# Reading an antibody interface with a DUF1722 domain, mutation by mutation

How do you grip a greasy surface that is ringed with charges? This site on a DUF1722 domain-containing protein mixes leucine, isoleucine, prolines and aromatic rings with glutamates, arginine and lysine. A binder has to cover the oily parts without burying a charge that has no partner.

The target sequence: MIRTNRLEMARNVYAIINRYHEPGNHRRSLRKVWQHYVYPIYPMSLRTMMELLRIAREHQSPGEIPPGLYPLFEEWDKKRTPYTI

The starting antibody Fv: VH: EVHLQQSGPELVKPGASVKMSCKTSGYTSTFYVIHWMKQSHGKSLEWIGGIFPSLRVATYNQKFKVRATLTVGRSSSTAYMDLRSLTSEDSAVYYCVRQEFGPDYETFVWGAGTTVTVSS VL: DIVLTQSPGSLTVSLGQRATISCRASESVNGKRYSYLHWYQQKPGQSPKLLIYRASNLAFGIPARFNGSGSGTDFALTINPVEADDVATYFCQQTYSIPYTFGGGTKLEIK

Predicted structure:
């Protein structure tokens, strides 16, 4: 049984991954996106994140990051060096 | 249940600065944004900017960017807005707003507001 | 900036009637899945209260007589039936792009 707040977190993590992960791009690998975007918001291990992604895909209800928040993530990118994303 | 507690009213002279606070309490996630809104008497609301406390990054309405600075405290539970070089046009109620969103919902929880009066 | 134009600026209705408030955006506020247009109620001396989020979704604790509709650039808030407690100013807001913007407001009165 999956609790509602855990499902909501899983779908939010899925929305972050869906937005920023680019298979085949080393700067936007799953590990890099986890390290750069997910961990500062939701401190968790990579293994835990992978479990949350499995849960989110099972429910087939993808989240969307509101586009009005994209500039905040862009400001975050400026704080990190180009080699992290 | 999320509560926002804003600092008390401010009476200041033209040219001064004011720093107001917004403390969140109750059970909360870390995936939220704190926005600041201005409402002058008899006018609509204006968005000043927003800050993402987990990442400590902010964006601003260009209209306010030169004079407004958004920050968060060490614990990230208190957000601040520093507004500088005040004029009579800055007399308004300033609201903090917590935006939280999930897959199928969005919430916007408003503080009670901080009244700023700039007297000449 | 995305300009939100509300109409009418004020509206007077009888108890039990339907009230409809329009909000038109100068540009689309549609994301991939949702319209990022919200409706608020504000009574004198109070902070705004969220009624409808993402065009048509009822906020927690809001009565079903409030209904939001529309997408893209054209949106409406409908109150049916209007009750005495609905005397307030109503605002639309977009959160699709910064700066976030608000409509000019619509004052609802009961005759």
């Amino acid at each position: 049984m999956i609790r509602t707040n855990r499902l909501e977190m899983a779908r939010n993590v899925y929305a972050i991954i869906n937005r920023y992960h680019e298979p085949g791009n080393h700067r936007r690998s799953l590990r890099k996106v986890w390290q750069h975007y997910v961990y500062p918001i939701y401190p968790m291990s990579l293994r835990t994140m992978m479990e949350l992604l499995r849960i989110a895909r099972e429910h087939q209800s993808p989240g969307e990051i509101p586009p009005g928040l994209y500039p905040l993530f862009e400001e975050w990118d400026k704080k990190r060096t180009p080699y992290t994303i | 249940e999320v509560h926002l507690q804003q600092s008390g009213p401010e009476l200041v002279k033209p040219g001064a600065s004011v720093k107001m606070s917004c403390k969140t309490s109750g059970y909360t996630s870390t995936f939220y944004v704190i926005h600041w809104m201005k409402q002058s008497h008899g006018k609509s609301l204006e968005w000043i900017g927003g800050i993402f406390p987990s990442l400590r990054v902010a964006t601003y309405n260009q209209k306010f960017k030169v004079r407004a600075t958004l920050t968060v405290g060490r614990s990230s539970s208190t957000a601040y807005m520093d507004l500088r070089s005040l004029t009579s046009e800055d007399s308004a109620v300033y609201y903090c707003v917590r935006q939280e969103f999930g897959p199928d919902y969005e919430t916007f929880v408003w503080g009670a507001g901080t009244t700023v009066t700039v007297s000449s | 900036d995305i300009v939100l134009t509300q109409s009418p600026g004020s509206l007077t209705v009888s108890l039990g009637q339907r009230a409809t408030i329009s909000c038109r955006a100068s540009e689309s506020v549609n994301g991939k899945r949702y319209s990022y247009l919200h409706w608020y109620q504000q009574k004198p001396g109070q902070s705004p209260k969220l009624l409808i989020y993402r065009a048509s979704n009822l906020a927690f604790g809001i009565p079903a007589r409030f209904n939001g509709s529309g997408s893209g650039t054209d949106f409406a808030l409908t109150i049916n039936p209007v009750e005495a407690d609905d005397v307030a100013t109503y605002f639309c807001q977009q959160t699709y792009s910064i700066p976030y913007t608000f409509g000019g407001g619509t004052k609802l009165e009961i005759k």

All structures and outcomes here come from computer prediction, not from lab measurement. Numbering runs sequentially along each chain, with no antibody scheme. Binder residues are marked heavy or light, and unmarked residues belong to the target. Each variant is compared with the reference, the best design up to that point.

## 1. Is heavy F31H + light G31D likely to reinforce the interaction?

No, it likely undermines it severely. Heavy F31, in CDR-H1, normally nestles against N12, I16, I41 and Y42, while light G31 skims E64 and P67. The variant has no reliable placement on the target. Histidine may be too polar for the first spot, and aspartate may repel E64.

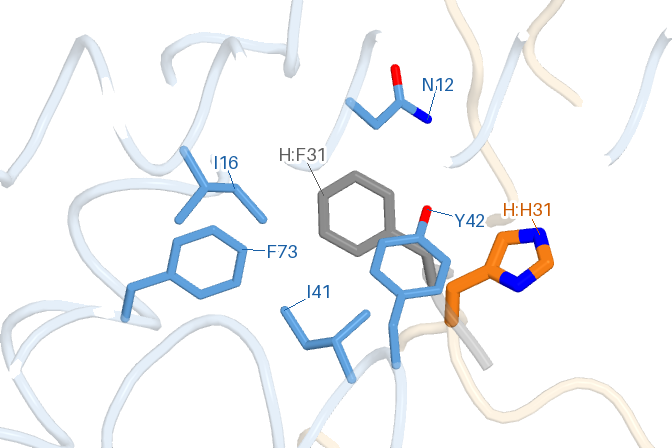
Heavy F31H near N12, I16, I41 and Y42, with the old side chain gray, the new one orange and target residues blue. The close-ups each come from a single predicted structure, whose polar contacts are dashed; the text goes by what most predictions agree on, which may be fewer bonds.

## 2. Is heavy V57Q + heavy E106I likely to make the binder stickier?

No, likely less sticky. Heavy V57, in CDR-H2, fits against L72, E75, W76 and K79, whereas glutamine only grazes L72. The neighboring backbone hydrogen bond from heavy R56 to K79 also goes. Heavy position 106 stays marginal at P66, so losing the compact, nonpolar valine is the likelier cause.

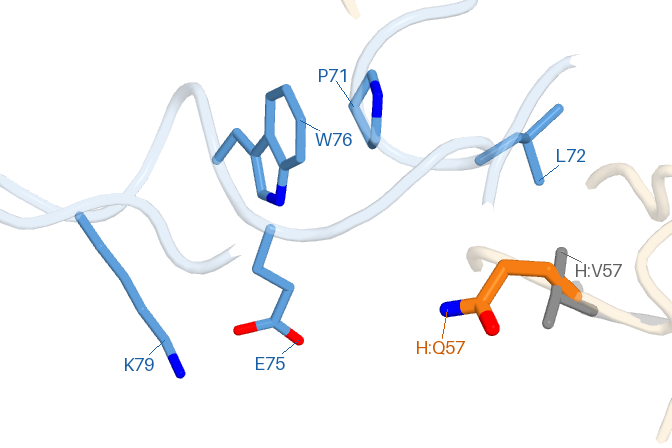
Heavy V57Q beside L72, E75, W76 and K79.

## 3. What is the verdict on heavy Y27F + light Y36M?

Strongly detrimental, by prediction. Heavy position 27 has no lasting contact either way. Light Y36, in CDR-L1, hydrogen-bonds to E64 and lies against P66 and P67, but methionine merely brushes E64, and the binder shifts. A flexible side chain probably cannot replace a flat ring against prolines.

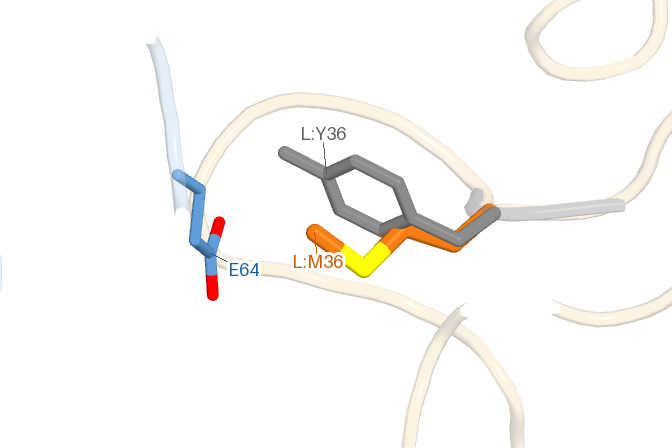
Light Y36M near E64, with the old binder laid onto the new pose.

## 4. With heavy T30Y + light Y36H, would binding remain the same?

Yes, predicted binding is about the same. Heavy T30 gives up its hydrogen bond to the I41 backbone, and light H36 loses the bond to E64 but keeps P66 and P67 covered. That suggests the ring at light 36 matters more than the hydroxyl. The reference stays.

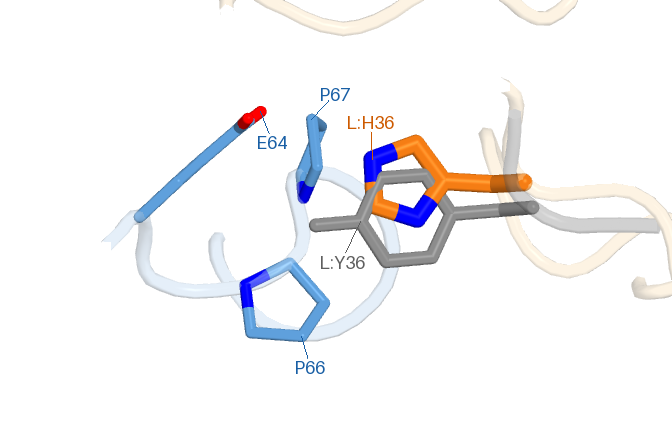
Light Y36H beside E64, P66 and P67.

## 5. How does heavy V57F + heavy D104W affect the bound state?

The modelled bound state is greatly destabilized. Heavy F57 still reaches W76 and K79 but leaves L72 and E75, and the heavy R56 bond to K79 disappears. In CDR-H3, tryptophan trades the salt bridge between heavy D104 and R11 for simple packing. Either the extra bulk or the lost charge pair could be responsible.

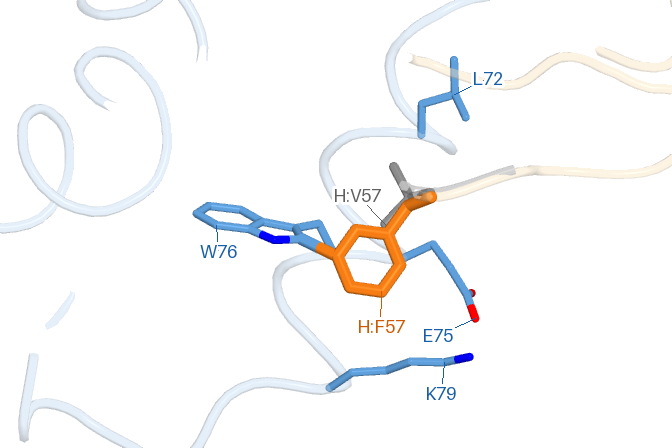
Heavy V57F beside L72, E75, W76 and K79.

## 6. Is heavy T30F + light Y96L likely to strengthen the interaction?

No, it likely leaves it much as it is, so the reference stands. Heavy position 30 again loses its bond to I41. In CDR-L3, light L96 keeps the tyrosine's contact with P67 and its backbone hydrogen bond to G68. A bond between backbones needs no particular side chain, which may explain the tolerance.

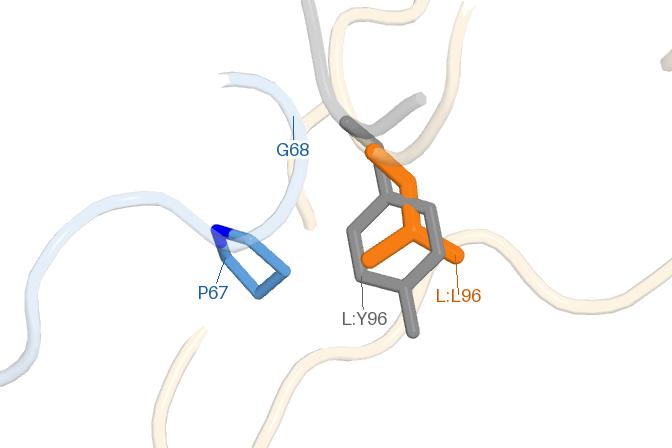
Light Y96L next to P67 and G68.

## 7. Is heavy F52L + heavy P103S likely to make the binder stickier?

Yes, likely stickier, and this variant becomes the reference. Heavy L52 keeps L72 but lets go of I41, while heavy F31 gains contact with F73. Heavy S103 hydrogen-bonds to R11, where proline only rested against it. A smaller side chain in CDR-H2 or a freer CDR-H3 could let the binder settle better, but their effects cannot be separated.

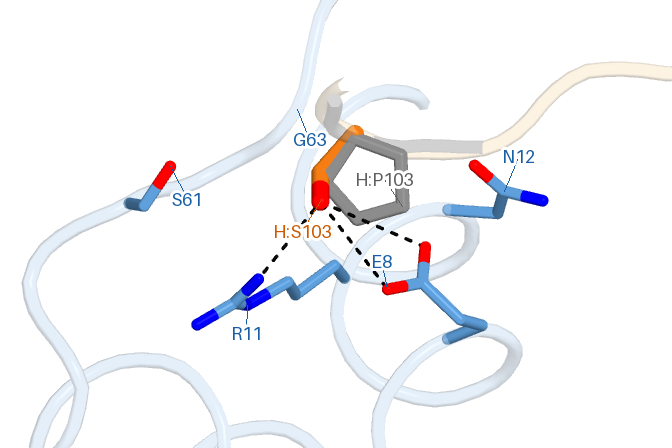
Heavy P103S near E8, R11 and N12.

## 8. What is the verdict on light Y96F + light Y100R?

The prediction is beneficial, and both mutations carry forward. Light F96 preserves the contacts with P67 and G68. Light R100 only skims G68 and L69, giving up the tyrosine's hydrogen bond to the G68 backbone, while heavy F31 picks up I65. The local contacts do not explain the gain, though a subtle reseating might.

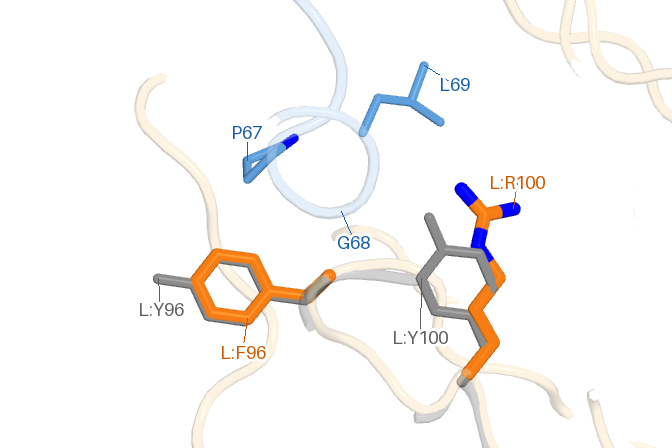
Light Y96F + light Y100R beside P67, G68 and L69.

## 9. With heavy F31Y + heavy D104W, would binding remain the same?

No, it is predicted to fall sharply. Heavy Y31 abandons N12, Y42, I65 and F73 and lies on P40, I41 and P43 instead. Heavy D104, by now close to the like-charged E8, becomes a tryptophan that contacts N5. The added hydroxyl may not suit the phenylalanine's largely nonpolar niche, although the tryptophan also appeared in an earlier setback.

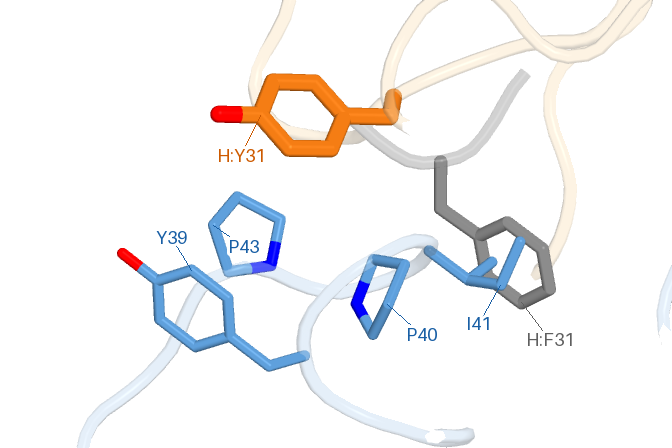
Heavy F31Y near P40, I41 and P43, with the old binder laid onto the new pose.

## 10. How does heavy L52Y + heavy S54R affect the bound state?

It is strongly destabilized in the prediction. Heavy Y52 retains L72 and adds a hydrogen bond to the P40 backbone, while heavy R54 loses the serine's faint contact with P40 and I41. Heavy F31 slips off N12 and I65, so the extra bulk may be disturbing the neighboring loop.

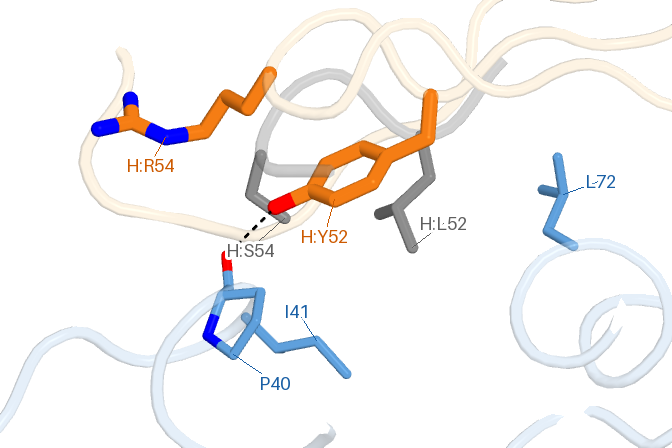
Heavy L52Y + heavy S54R near P40, I41 and L72.

## 11. Is heavy S54G + heavy T59K likely to reinforce the interaction?

No, it likely weakens it considerably. Heavy K59 keeps the threonine's contacts with P71 and L72 and forms a salt bridge with E75, but it also approaches the positive K78. Heavy G54 just grazes P40, and heavy F31 loses I65. Repulsion may offset the new bridge, or glycine may loosen CDR-H2.

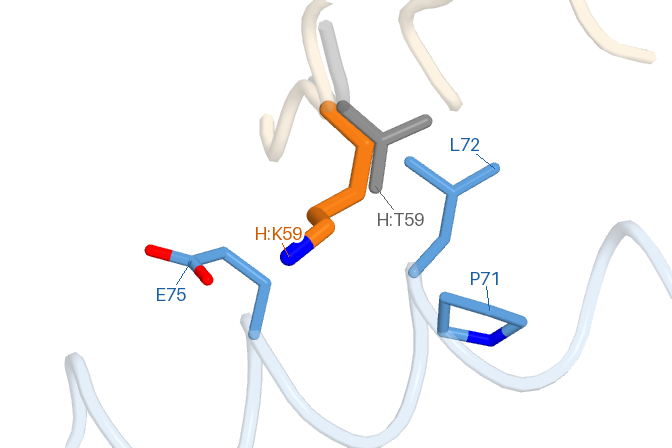
Heavy T59K beside P71, L72 and E75.

## 12. Is heavy S54G + heavy V57D likely to make the binder stickier?

No, likely far less sticky, and no dependable binding arrangement emerges. Aspartate would put a negative charge where valine meets L72, W76 and the already negative E75. That looks costly, though the glycine, also present in the previous variant, may share the blame.

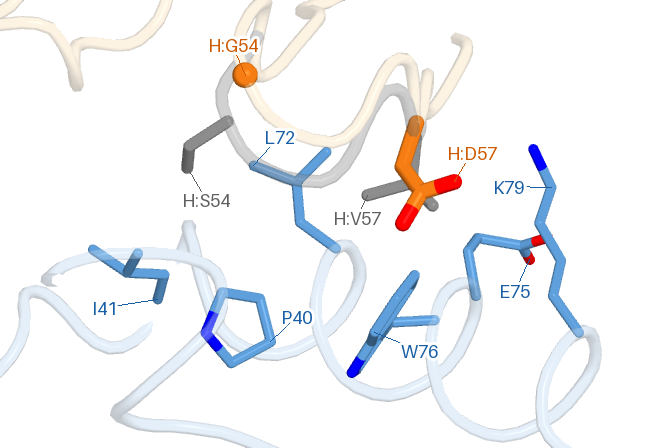
Heavy S54G + heavy V57D near P40, I41, L72, E75 and W76, with the variant laid onto the earlier design's pose.

## 13. What is the verdict on heavy S103G + light R100N?

Beneficial in the prediction, making this the new reference. Heavy G103 surrenders the serine's hydrogen bonds to E8 and R11, and light N100 has no lasting target contact. Yet backbone hydrogen bonds appear from heavy F101 to N12 and from light T95 to G68. The smaller residues may let both loops seat better, even though heavy E100 now nears the like-charged E8.

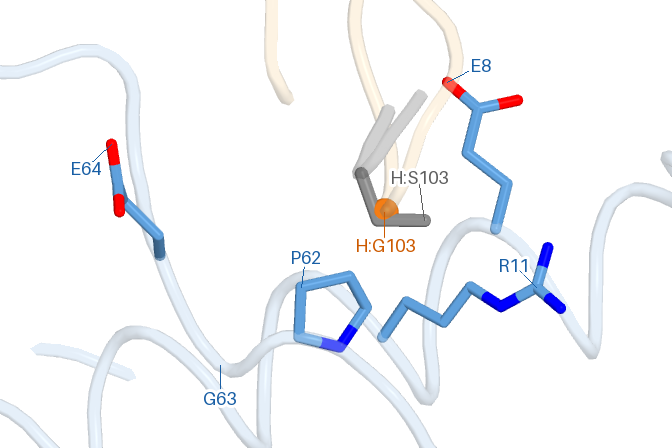
Heavy S103G near E8, R11 and P62.

## 14. With heavy V57K + heavy T59W, would binding remain the same?

No, it is expected to drop steeply, and the binder cannot be placed with any certainty. Heavy V57 and heavy T59 are both compact residues lying against L72. A long, charged lysine and a large tryptophan may simply not fit that helix face.

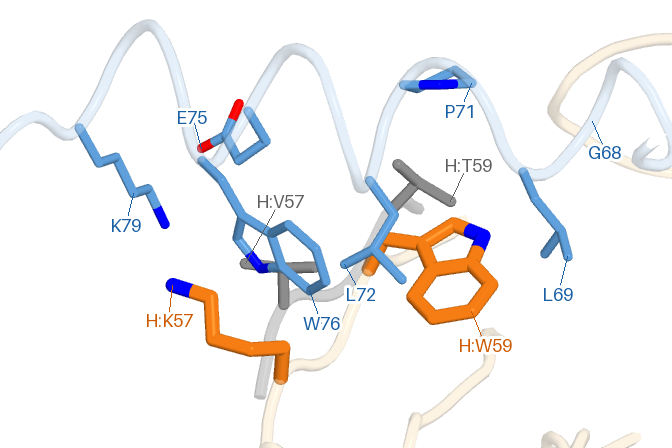
Heavy V57K + heavy T59W near P71, L72, E75 and W76.

## 15. How does heavy L52I + heavy A58S affect the bound state?

The computed bound state is much less stable. Heavy I52 keeps L72 and adds F73, while heavy S58 stays as peripheral as the alanine. However, heavy F31 loses I16, heavy V33 loses L72 and heavy T59 loses P71. Isoleucine branches closer to the backbone than leucine, which might unsettle those neighbors.

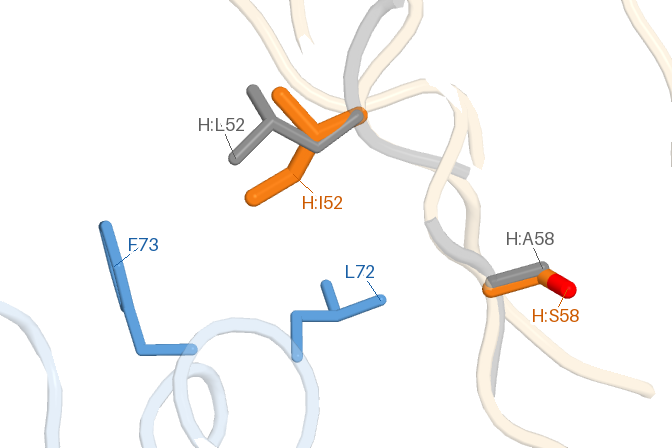
Heavy L52I + heavy A58S near L72 and F73.

## 16. Is heavy Y27R + heavy G50D likely to reinforce the interaction?

No, it likely undermines it badly, leaving no trustworthy model of the complex. Heavy Y27 only brushes E8, and heavy G50 only brushes L72. Replacing that glycine with aspartate may force bulk and charge against the leucine, though the arginine cannot be cleared.

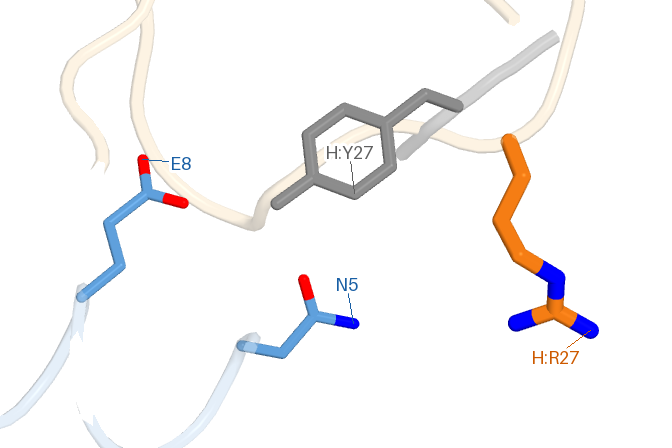
Heavy Y27R near N5 and E8, with the variant laid onto the earlier design's pose.

## 17. Is heavy G102A + light R33Y likely to make the binder stickier?

No, likely about unchanged, and neither mutation is kept. Heavy A102 rests on E8, which glycine only skimmed. Light Y33 loses the arginine's hydrogen bond to the P62 backbone but lies against P62 and E64 and keeps its own backbone bond to E64. The small gains and losses may cancel.

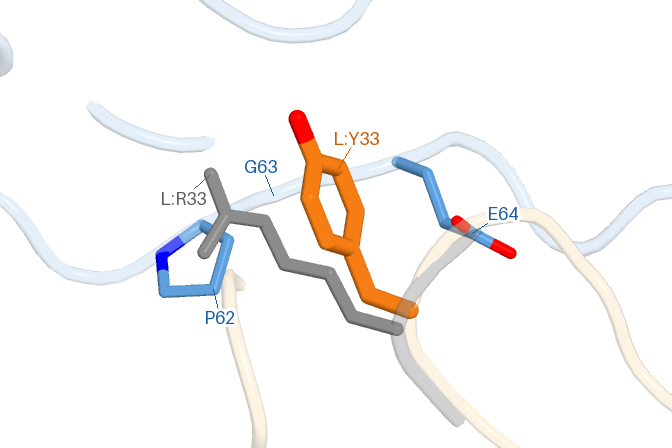
Light R33Y beside P62, G63 and E64.

## What this target wants from a binder

The best design is variant 13, which differs from the start by heavy F52L + heavy P103G + light Y96F + light Y100N. It is predicted to bind far better, with a confidently modelled interface.

Its sequence: VH: EVHLQQSGPELVKPGASVKMSCKTSGYTSTFYVIHWMKQSHGKSLEWIGGILPSLRVATYNQKFKVRATLTVGRSSSTAYMDLRSLTSEDSAVYYCVRQEFGGDYETFVWGAGTTVTVSS VL: DIVLTQSPGSLTVSLGQRATISCRASESVNGKRYSYLHWYQQKPGQSPKLLIYRASNLAFGIPARFNGSGSGTDFALTINPVEADDVATYFCQQTFSIPNTFGGGTKLEIK

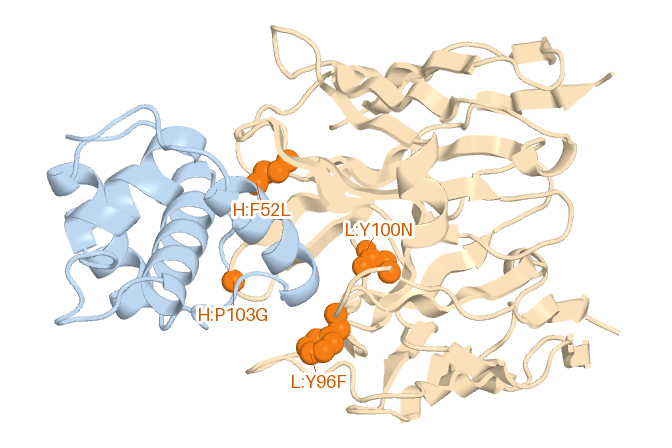
The final complex, with the target pale blue, the binder pale orange and side chains that differ from the start as orange spheres.

Because mutations came in pairs, preferences at single positions are inferences. The predictions favor a closely fitted, nonpolar center. Phenylalanine at heavy 31 spans I16, I41, Y42, I65 and F73. Heavy V33, heavy L52, heavy V57 and heavy T59 surround L72 with modest side chains, while heavy L55 covers P40, I41 and W76. Every variant that replaced heavy F31 or heavy V57 fared worse.

Along the stretch from P62 to L69, the predictions favor a ring at light 36 against the prolines, a hydrophobic side chain at light 96, and heavy F101 over P66 and L69. Backbone hydrogen bonds to N12, E64, G68 and K79 complete the fit. Small residues suit heavy 103 and light 100, and heavy 30 and light 33 appear tolerant.

Avoid polar groups at heavy 31 and added charge or bulk in CDR-H2 near L72. Here, a new salt bridge or hydrogen bond appears to be worth little if the surrounding packing suffers.